# A minibinder against an FMN reductase-like protein

We start with a 69-residue minibinder that lies against its target mainly through its second and third helices. The target is an NADPH-dependent FMN reductase-like domain-containing protein from Eubacteriales. All the structures and binding outcomes we discuss are computed, and none is measured.

Target sequence: MILNGNPKADYVEFDSYIEDLKQSLEYKSHKVKNIMLRNLQLHDCIGCYTCWLKTPGVCCFNDGIEDILKEYLAADVVILSSPIIMYYVSALLKRVNDRLLPLGHPFLVLRDHRMSHVQRYNRYPKTTLLLDNQKEFDRESFQLIELVYKKSVRGLAKIWSTKQNVEEITDEVVNI

Starting design: QSKQEEKEEALKQMKKILKQILYDNPELAKKIIKKIEKALKDLDDDDFENFQRFVKSLYFFFHFHFFFF

Here is the predicted structure of the unmutated complex.
């Protein structure tokens, strides 16, 4: 599954890169679902914890997020993609990441000398980031984004850049 | 009240959050804060709205999702 977090329809170069990546993956016989987040009317997470406390595994908003969560759980690999905006990911991508909360369980356990949430499901996809780095190298943005995402999306397996060829990413996707 | 006051409040919240997230790398926090301060001067309304949502989302993540893996 590819989540396209590009908020700007006139930034066609990013969307073209995502389409090229989809075609490259499909050429290698992967099934790919590309979801354009700017075309959805998703709410921000409001921090109500309804998905943990009232309706376990179900968000209080019925705005299409449930279909994204189902696709997420069905995927082998999830590619979270965004241009870098103000040294971070887009608000569209971050909105979806915050709304992954229903996939977790509220209870905590000690695992490998760290606290983590109990898994609600028996399996989860590998999660990756694909960031647009068309400007001069922005090491600080990559470092910040990596730190935040390691804790929010069930472990970050890989960060890719749009400076890489889509074939390189396609070859790497089987090794994560 | 004003756009300038909104920018100052968002920057204050961002500084607080970045110092907490980057506790063990204060030099990285300083670099990012300086870059954000510079960028906020010329930010258009759509990009500022994206920044405000980002600041709120980081605050929510850090305070409510700290133990989420």
């Amino acid at each position: 599954m590819i989540l396209n977090g590009n908020p700007k329809a006139d930034y066609v170069e990013f969307d073209s890169y995502i389409e090229d990546l989809k075609q490259s993956l499909e050429y290698k016989s992967h099934k790919v679902k590309n979801i354009m987040l700017r075309n959805l009317q998703l709410h921000d997470c409001i921090g109500c914890y309804t998905c943990w406390l009232k309706t376990p595994g179900v968000c209080c908003f019925n705005d299409g997020i449930e279909d994204i969560l189902k696709e997420y759980l069905a995927a082998d690999v999830v590619i979270l993609s965004s241009p870098i905006i103000m040294y971070y990911v887009s608000a569209l991508l971050k909105r979806v990441n915050d709304r992954l909360l229903p996939l977790g369980h509220p209870f905590l356990v000690l695992r490998d000398h760290r606290m983590s949430h109990v898994q609600r499901y028996n399996r989860y996809p590998k999660t990756t980031l694909l960031l647009d780095n068309q400007k001069e190298f922005d090491r600080e943005s990559f470092q910040l984004i990596e730190l935040v995402y390691k804790k929010s999306v069930r472990g970050l397996a890989k960060i890719w850049s749009t400076k890489q060829n889509v074939e390189e990413i396609t070859d790497e996707v089987v090794n994560i | 009240q004003s756009k300038q006051e909104e920018k100052e409040e968002a920057l204050k919240q961002m500084k607080k959050i970045l110092k907490q997230i980057l506790y063990d790398n204060p030099e990285l926090a300083k670099k990012i804060i300086k870059k954000i301060e510079k960028a906020l001067k010329d930010l258009d309304d759509d990009d500022f709205e994206n920044f405000q949502r980002f600041v709120k989302s980081l605050y929510f993540f850090f305070h409510f999702h700290f133990f989420f893996f």

The binder's second helix runs past target Glu140, Leu144, Tyr87 and Met86. Its third helix stretches from target Lys8, past Ala91 and Lys94, to Val148, and an aromatic tail follows. At each step we compare a variant with the parent sequence, the best design so far.

## Step 1: L28F/D46E/N50D

With L28F/D46E/N50D, the design scores far above the starting sequence. In helix 2, Phe28 keeps the leucine's contacts with target Glu140 and Gln143 and adds Leu144. In helix 3, Asp46 had no lasting partner, whereas the longer Glu46 reaches target Lys8, though near the like-charged Asp10. Binder Asp50 retains the asparagine's hydrogen bond to the backbone of target Ala91 and also meets Ile85.

Broader hydrophobic cover and a better reach toward the lysine may both help, but the binder also repositions, and we cannot credit any single substitution. All three enter the parent sequence.

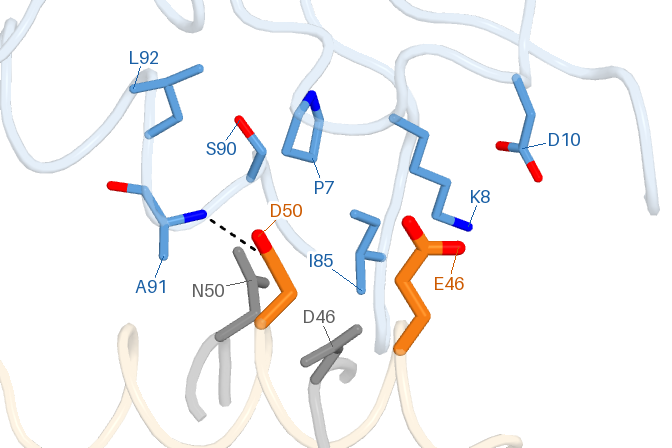
N50D and D46E near target Lys8, Asp10, Ile85 and Ala91, with old side chains in gray, new ones in orange and target residues in blue. In every panel, a dashed line is a polar contact in that particular model; the text counts only contacts that most of the models share.

## Step 2: D47V

D47V is expected to reduce affinity. In helix 3, Asp47 forms a salt bridge with target Lys8 and touches Ile85, while valine holds neither. Binder Glu46 takes over the bridge as the pose adjusts, but apparently that does not compensate. We keep the aspartate.

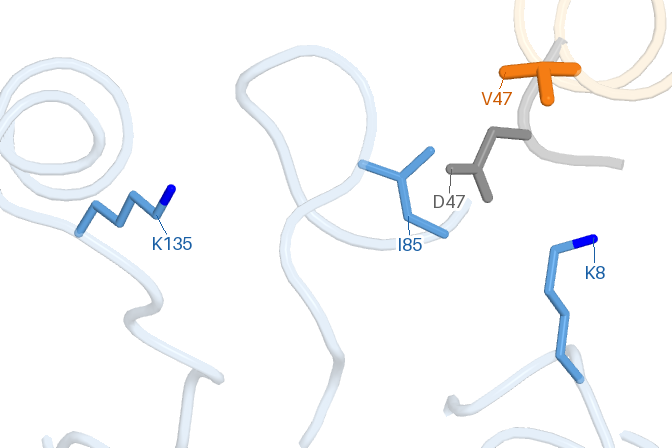
D47V beside target Lys8, Ile85 and Lys135.

## Step 3: A39W/Y59H/F64Y

The A39W/Y59H/F64Y variant scores far below the parent sequence. In the parent, Ala39 in helix 2 sits against target Met86, Tyr59 in helix 3 has no regular partner, and Phe64 in the tail touches target Lys151. The variant cannot be placed reliably, so we have no new contacts to read. Tryptophan may be too large for the alanine's place, but that is a guess, and we discard all three.

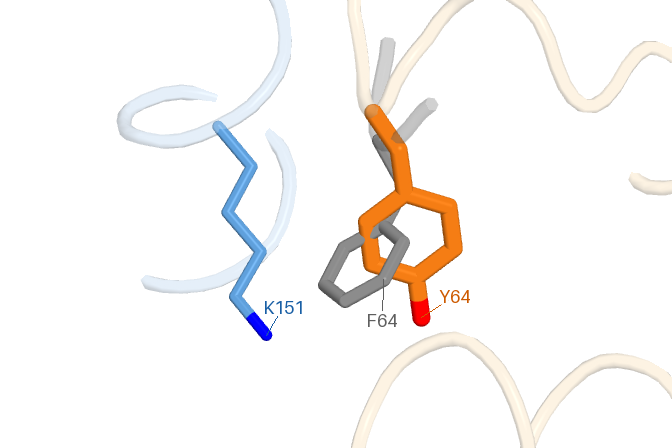
F64Y beside target Lys151.

## Step 4: F67H

F67H scores about level with the parent sequence. This tail phenylalanine only grazes target Lys151 and Val153; histidine instead rests against target His117, with some movement of the binder. Trading one peripheral contact for another seems to matter little, and Phe67 stays.

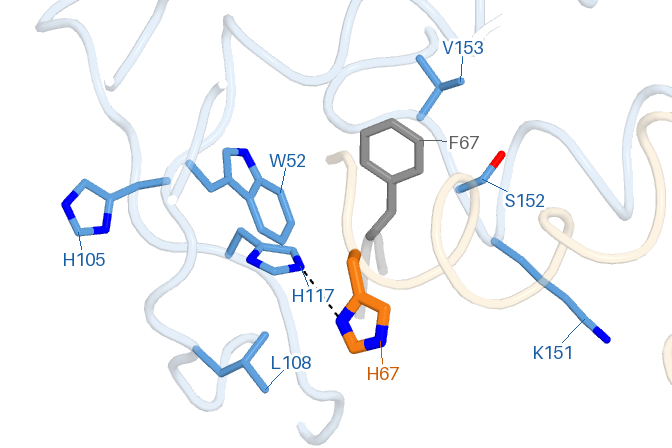
F67H among target residues including His117, Lys151 and Val153.

## Step 5: L40D

L40D is expected to give a weaker binder. Leu40, in helix 2, lies against target Met86, which the aspartate hardly reaches. A short, charged side chain is a poor partner for methionine, and that probably outweighs the contacts gained farther along the repositioned binder. We retain leucine.

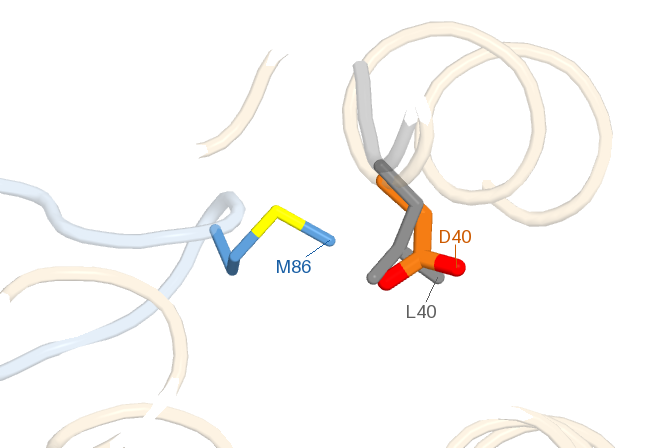
L40D beside target Met86.

## Step 6: F51K

With F51K, the design scores below the parent sequence. Phe51 meets the same target Met86 from helix 3, but lysine finds no stable partner. The binder moves, and its Leu22 and Glu46 lose their hold on target Leu144 and Lys8, respectively. We infer that the methionine favors nonpolar neighbors, and leave Phe51 in place.

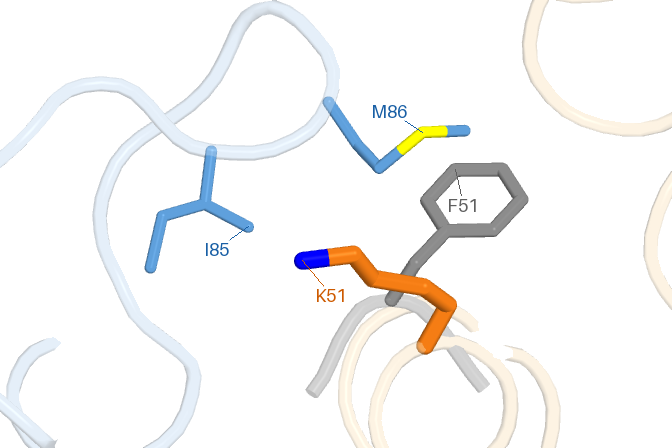
F51K near target Ile85 and Met86.

## Step 7: L43V

L43V is expected to enhance affinity. In the loop between helices 2 and 3, both leucine and valine contact target Met86, and far away binder Phe60 picks up target Cys45. The smaller branched side chain may fit the turn better while staying nonpolar, though the contacts do not establish why it helps. Val43 joins the parent sequence.

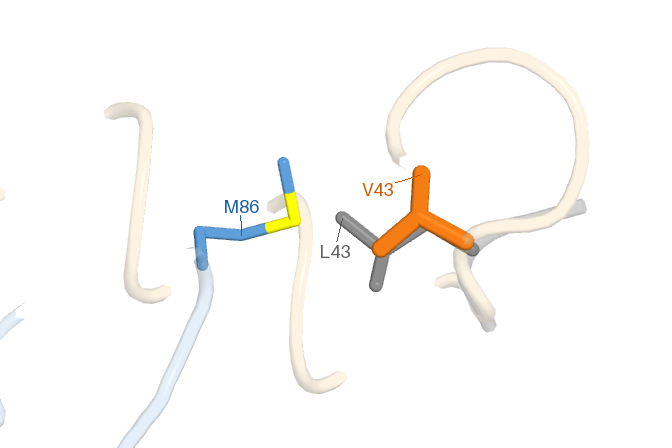
L43V beside target Met86.

## Step 8: L22I/E46Y/F51V

Together, L22I/E46Y/F51V are expected to make a much weaker binder. In the parent, Leu22 in helix 1 touches target Leu144 and Leu147, Glu46 lies along target Lys8, and Phe51 covers target Met86. No dependable binding arrangement emerges for the variant. Reshaping two hydrophobic contacts while removing an acid could all contribute, but we cannot separate the effects. None is carried forward.

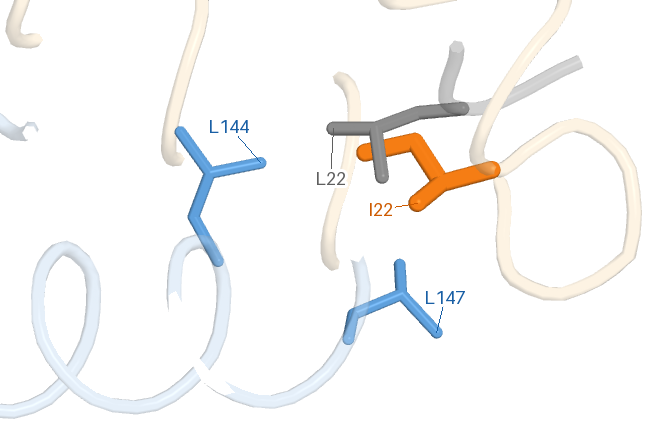
L22I near target Leu144 and Leu147.

## Step 9: L58M

L58M is expected to leave affinity essentially unchanged. In helix 3, Leu58 just brushes target Lys94, and the flexible methionine settles against it more fully. The added contact brings no evident benefit, so we stay with leucine.

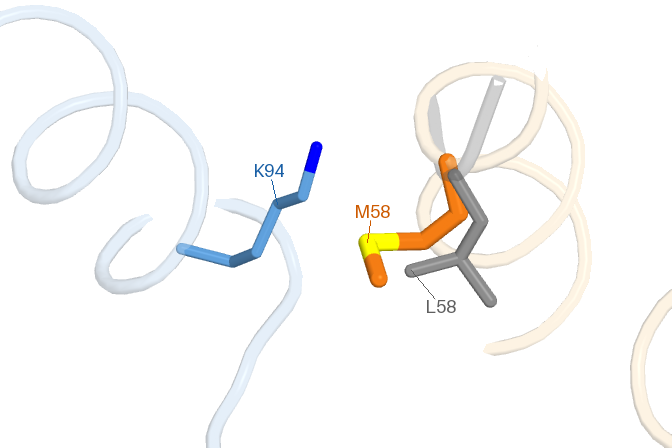
L58M beside target Lys94.

## Step 10: F61A/F67A/F68H

F61A/F67A/F68H scores much like the parent sequence. In helix 3, Phe61 contacts target Lys94 and Val148, whereas alanine touches Asp98. The tail's Phe67 and Phe68 only skim the target around Ser152, and their replacements make no lasting contact.

Meanwhile, binder Phe62 finds target Tyr88 and Lys94, which may offset the losses. These three phenylalanines appear dispensable here, but replacing them gains nothing, and the parent stands.

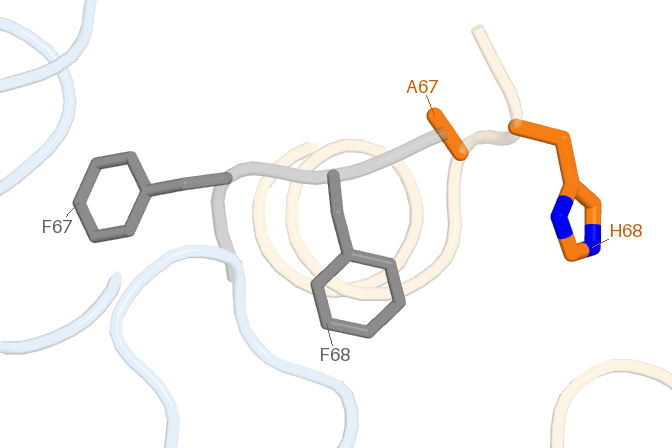
F68H and F67A, with the old binder laid onto the new pose and no target residue close enough to draw.

## Step 11: I36F

I36F is expected to reduce affinity. Ile36, in helix 2, rests on target Tyr87, and phenylalanine extends to Met86 and Leu144 as well. However, binder Phe28 loses target Leu147. The ring may crowd this part of the interface, so touching more residues need not mean fitting better. We keep isoleucine.

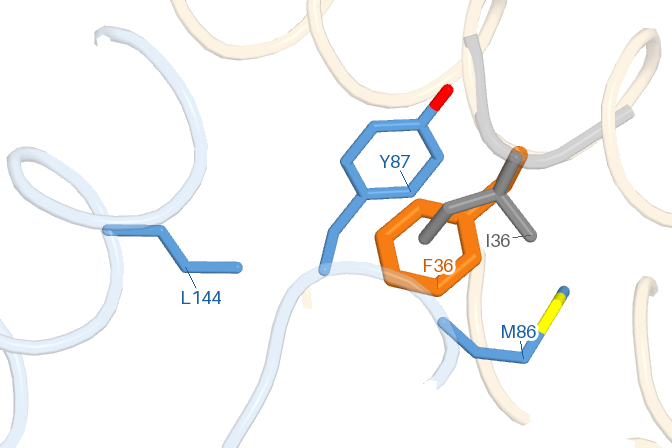
I36F among target Met86, Tyr87 and Leu144.

## Step 12: K31A/I32N/K35Q

K31A/I32N/K35Q scores far below the parent sequence. All three original helix 2 residues contact target Glu140, with Lys31 forming a salt bridge and Lys35 also leaning on target Tyr87. The variant's position on the target is too uncertain to interpret. Losing two positive charges and a hydrophobic side chain beside the glutamate plausibly explains the result, though no substitution is isolated. We drop the set.

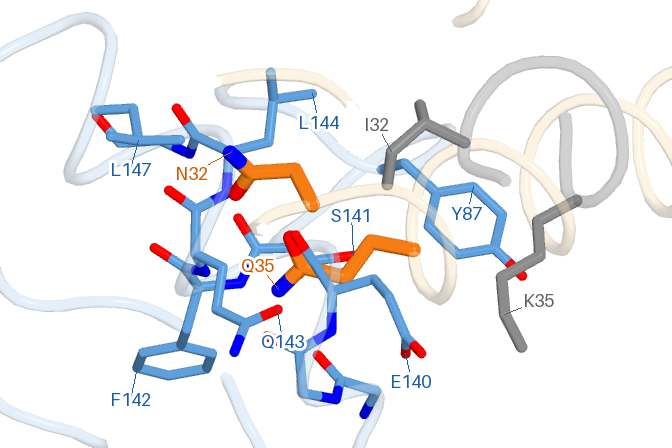
K35Q and I32N near target Tyr87, Glu140 and Leu144, with the variant laid onto the earlier design's pose.

## Step 13: F68G

For F68G, expected affinity stays about the same. The tail's Phe68 makes only glancing contact with target Ser152, while glycine forms a backbone-to-backbone hydrogen bond with it. Binder Phe64 and His65 also find new partners, suggesting that the tail has several comparable arrangements. The parent is unchanged.

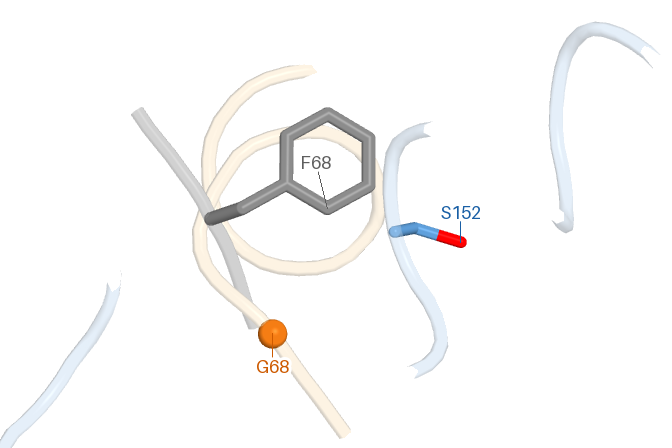
F68G beside target Ser152, with the old binder laid onto the new pose.

## Step 14: F67H

F67H, now alongside Val43, scores on a par with the parent sequence. Phe67 lightly brushes target Asn97, His117 and Ser152. In an altered pose, histidine hydrogen-bonds to target Arg114 and to the backbone of Lys151 and Ser152. Such bonds at an exposed edge may merely replace bonds to water, and we do not adopt the substitution.

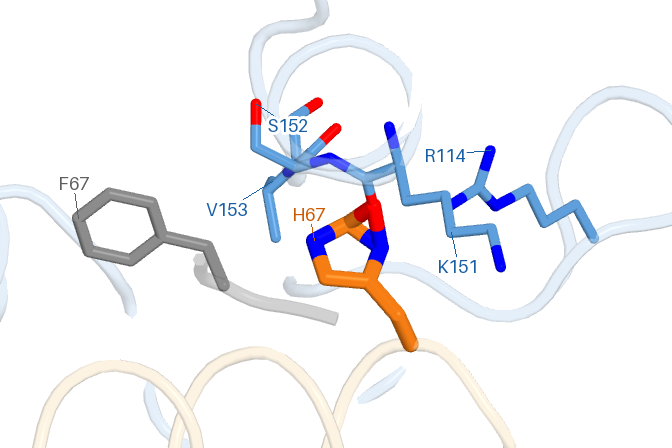
F67H near target Arg114, Lys151, Ser152 and Val153, with the old binder laid onto the new pose.

## Step 15: I32M

I32M is expected to be neither a stronger nor a weaker binder. In helix 2, methionine preserves the isoleucine's contact with target Glu140 and adds Tyr87, while binder Leu22 loses target Leu144. The gain and loss may cancel, and Ile32 remains.

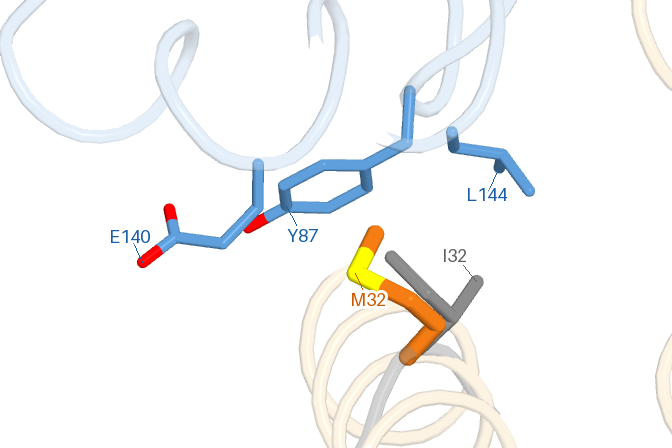
I32M among target Tyr87, Glu140 and Leu144.

## Step 16: F54V

The F54V variant is expected to be a stronger binder. In helix 3, Phe54 touches target Tyr88, Ala91 and Lys94, and valine keeps only the first two. Around it, binder Arg53 gains target Ala91, Phe61 reaches target Asp98, and Ser57 gains a hydrogen bond to Asp98 while losing a backbone one with target Lys94. Removing the ring may let the helix seat more comfortably. We take Val54 into the parent sequence.

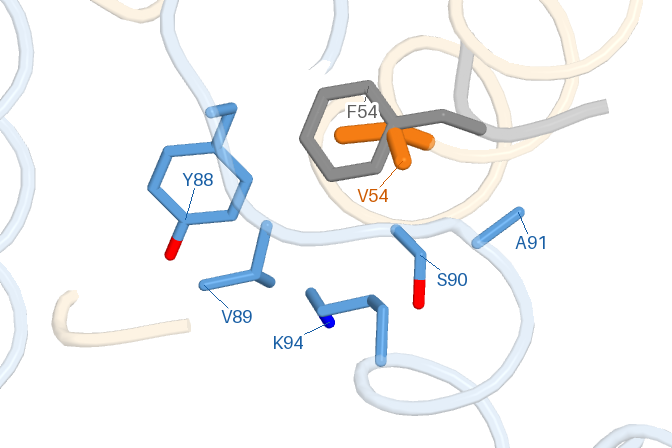
F54V near target Tyr88, Ala91 and Lys94.

## Step 17: F67H

With Val54 present, F67H scores about the same as the parent sequence. Neither side chain engages the target consistently at this tail position, and binder Phe64 loses its backbone hydrogen bond to target Tyr49. Position 67 again seems to count for little, so we keep phenylalanine.

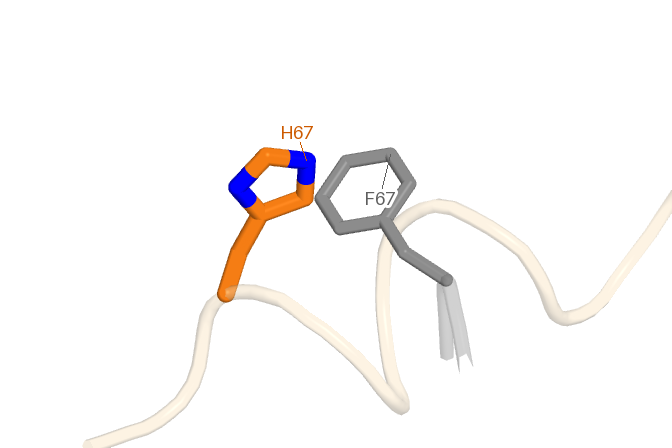
F67H, with the old binder laid onto the new pose and no target residue near enough to draw.

## The design carrying L28F/L43V/D46E/N50D/F54V

The best design overall is the one from step 16. It scores far above the start, and its interface is predicted with confidence.

Final design: QSKQEEKEEALKQMKKILKQILYDNPEFAKKIIKKIEKALKDVDDEDFEDFQRVVKSLYFFFHFHFFFF

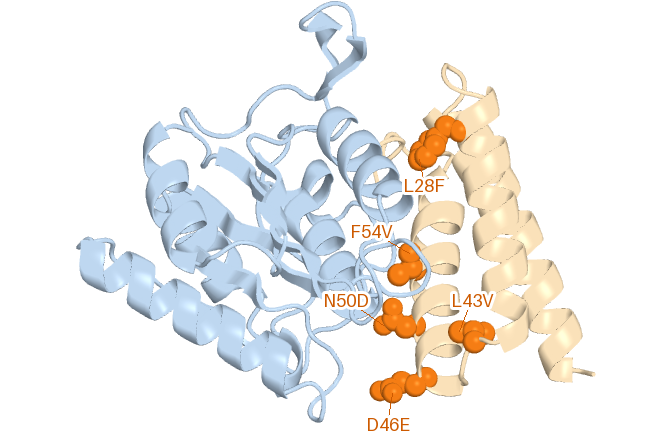
The whole final complex, with the target in pale blue, the binder in pale orange and side chains that differ from the start as orange spheres.

So what does this target want? The predictions favor a nonpolar collar around target Met86, supplied by binder Ala39, Leu40, Val43 and Phe51, and they disfavor aspartate at 40 or lysine at 51. Size matters too: the binder fares better with valine than leucine at 43, and with valine at 54 and isoleucine at 36 than with phenylalanine at either. Binder Phe28 covers target Leu144 and Leu147, although it arrived with other substitutions.

The predictions also favor complementary charges beside those patches. Binder Asp47 pairs with target Lys8, supported by Glu46, while binder Lys31 and Lys35 pair with target Glu140, with a nonpolar residue at 32 alongside. Between these regions, binder Asp50 and Ser57 supply hydrogen bonds to the target's Ala91 backbone and to its Lys94 and Asp98.

In these models, the things to avoid are charge against the methionine, extra bulk where a branched side chain already fits, and stripping away the partners of target Lys8 or Glu140. Binder positions 67 and 68 tolerate the changes tried, but new contacts there bring no predicted gain.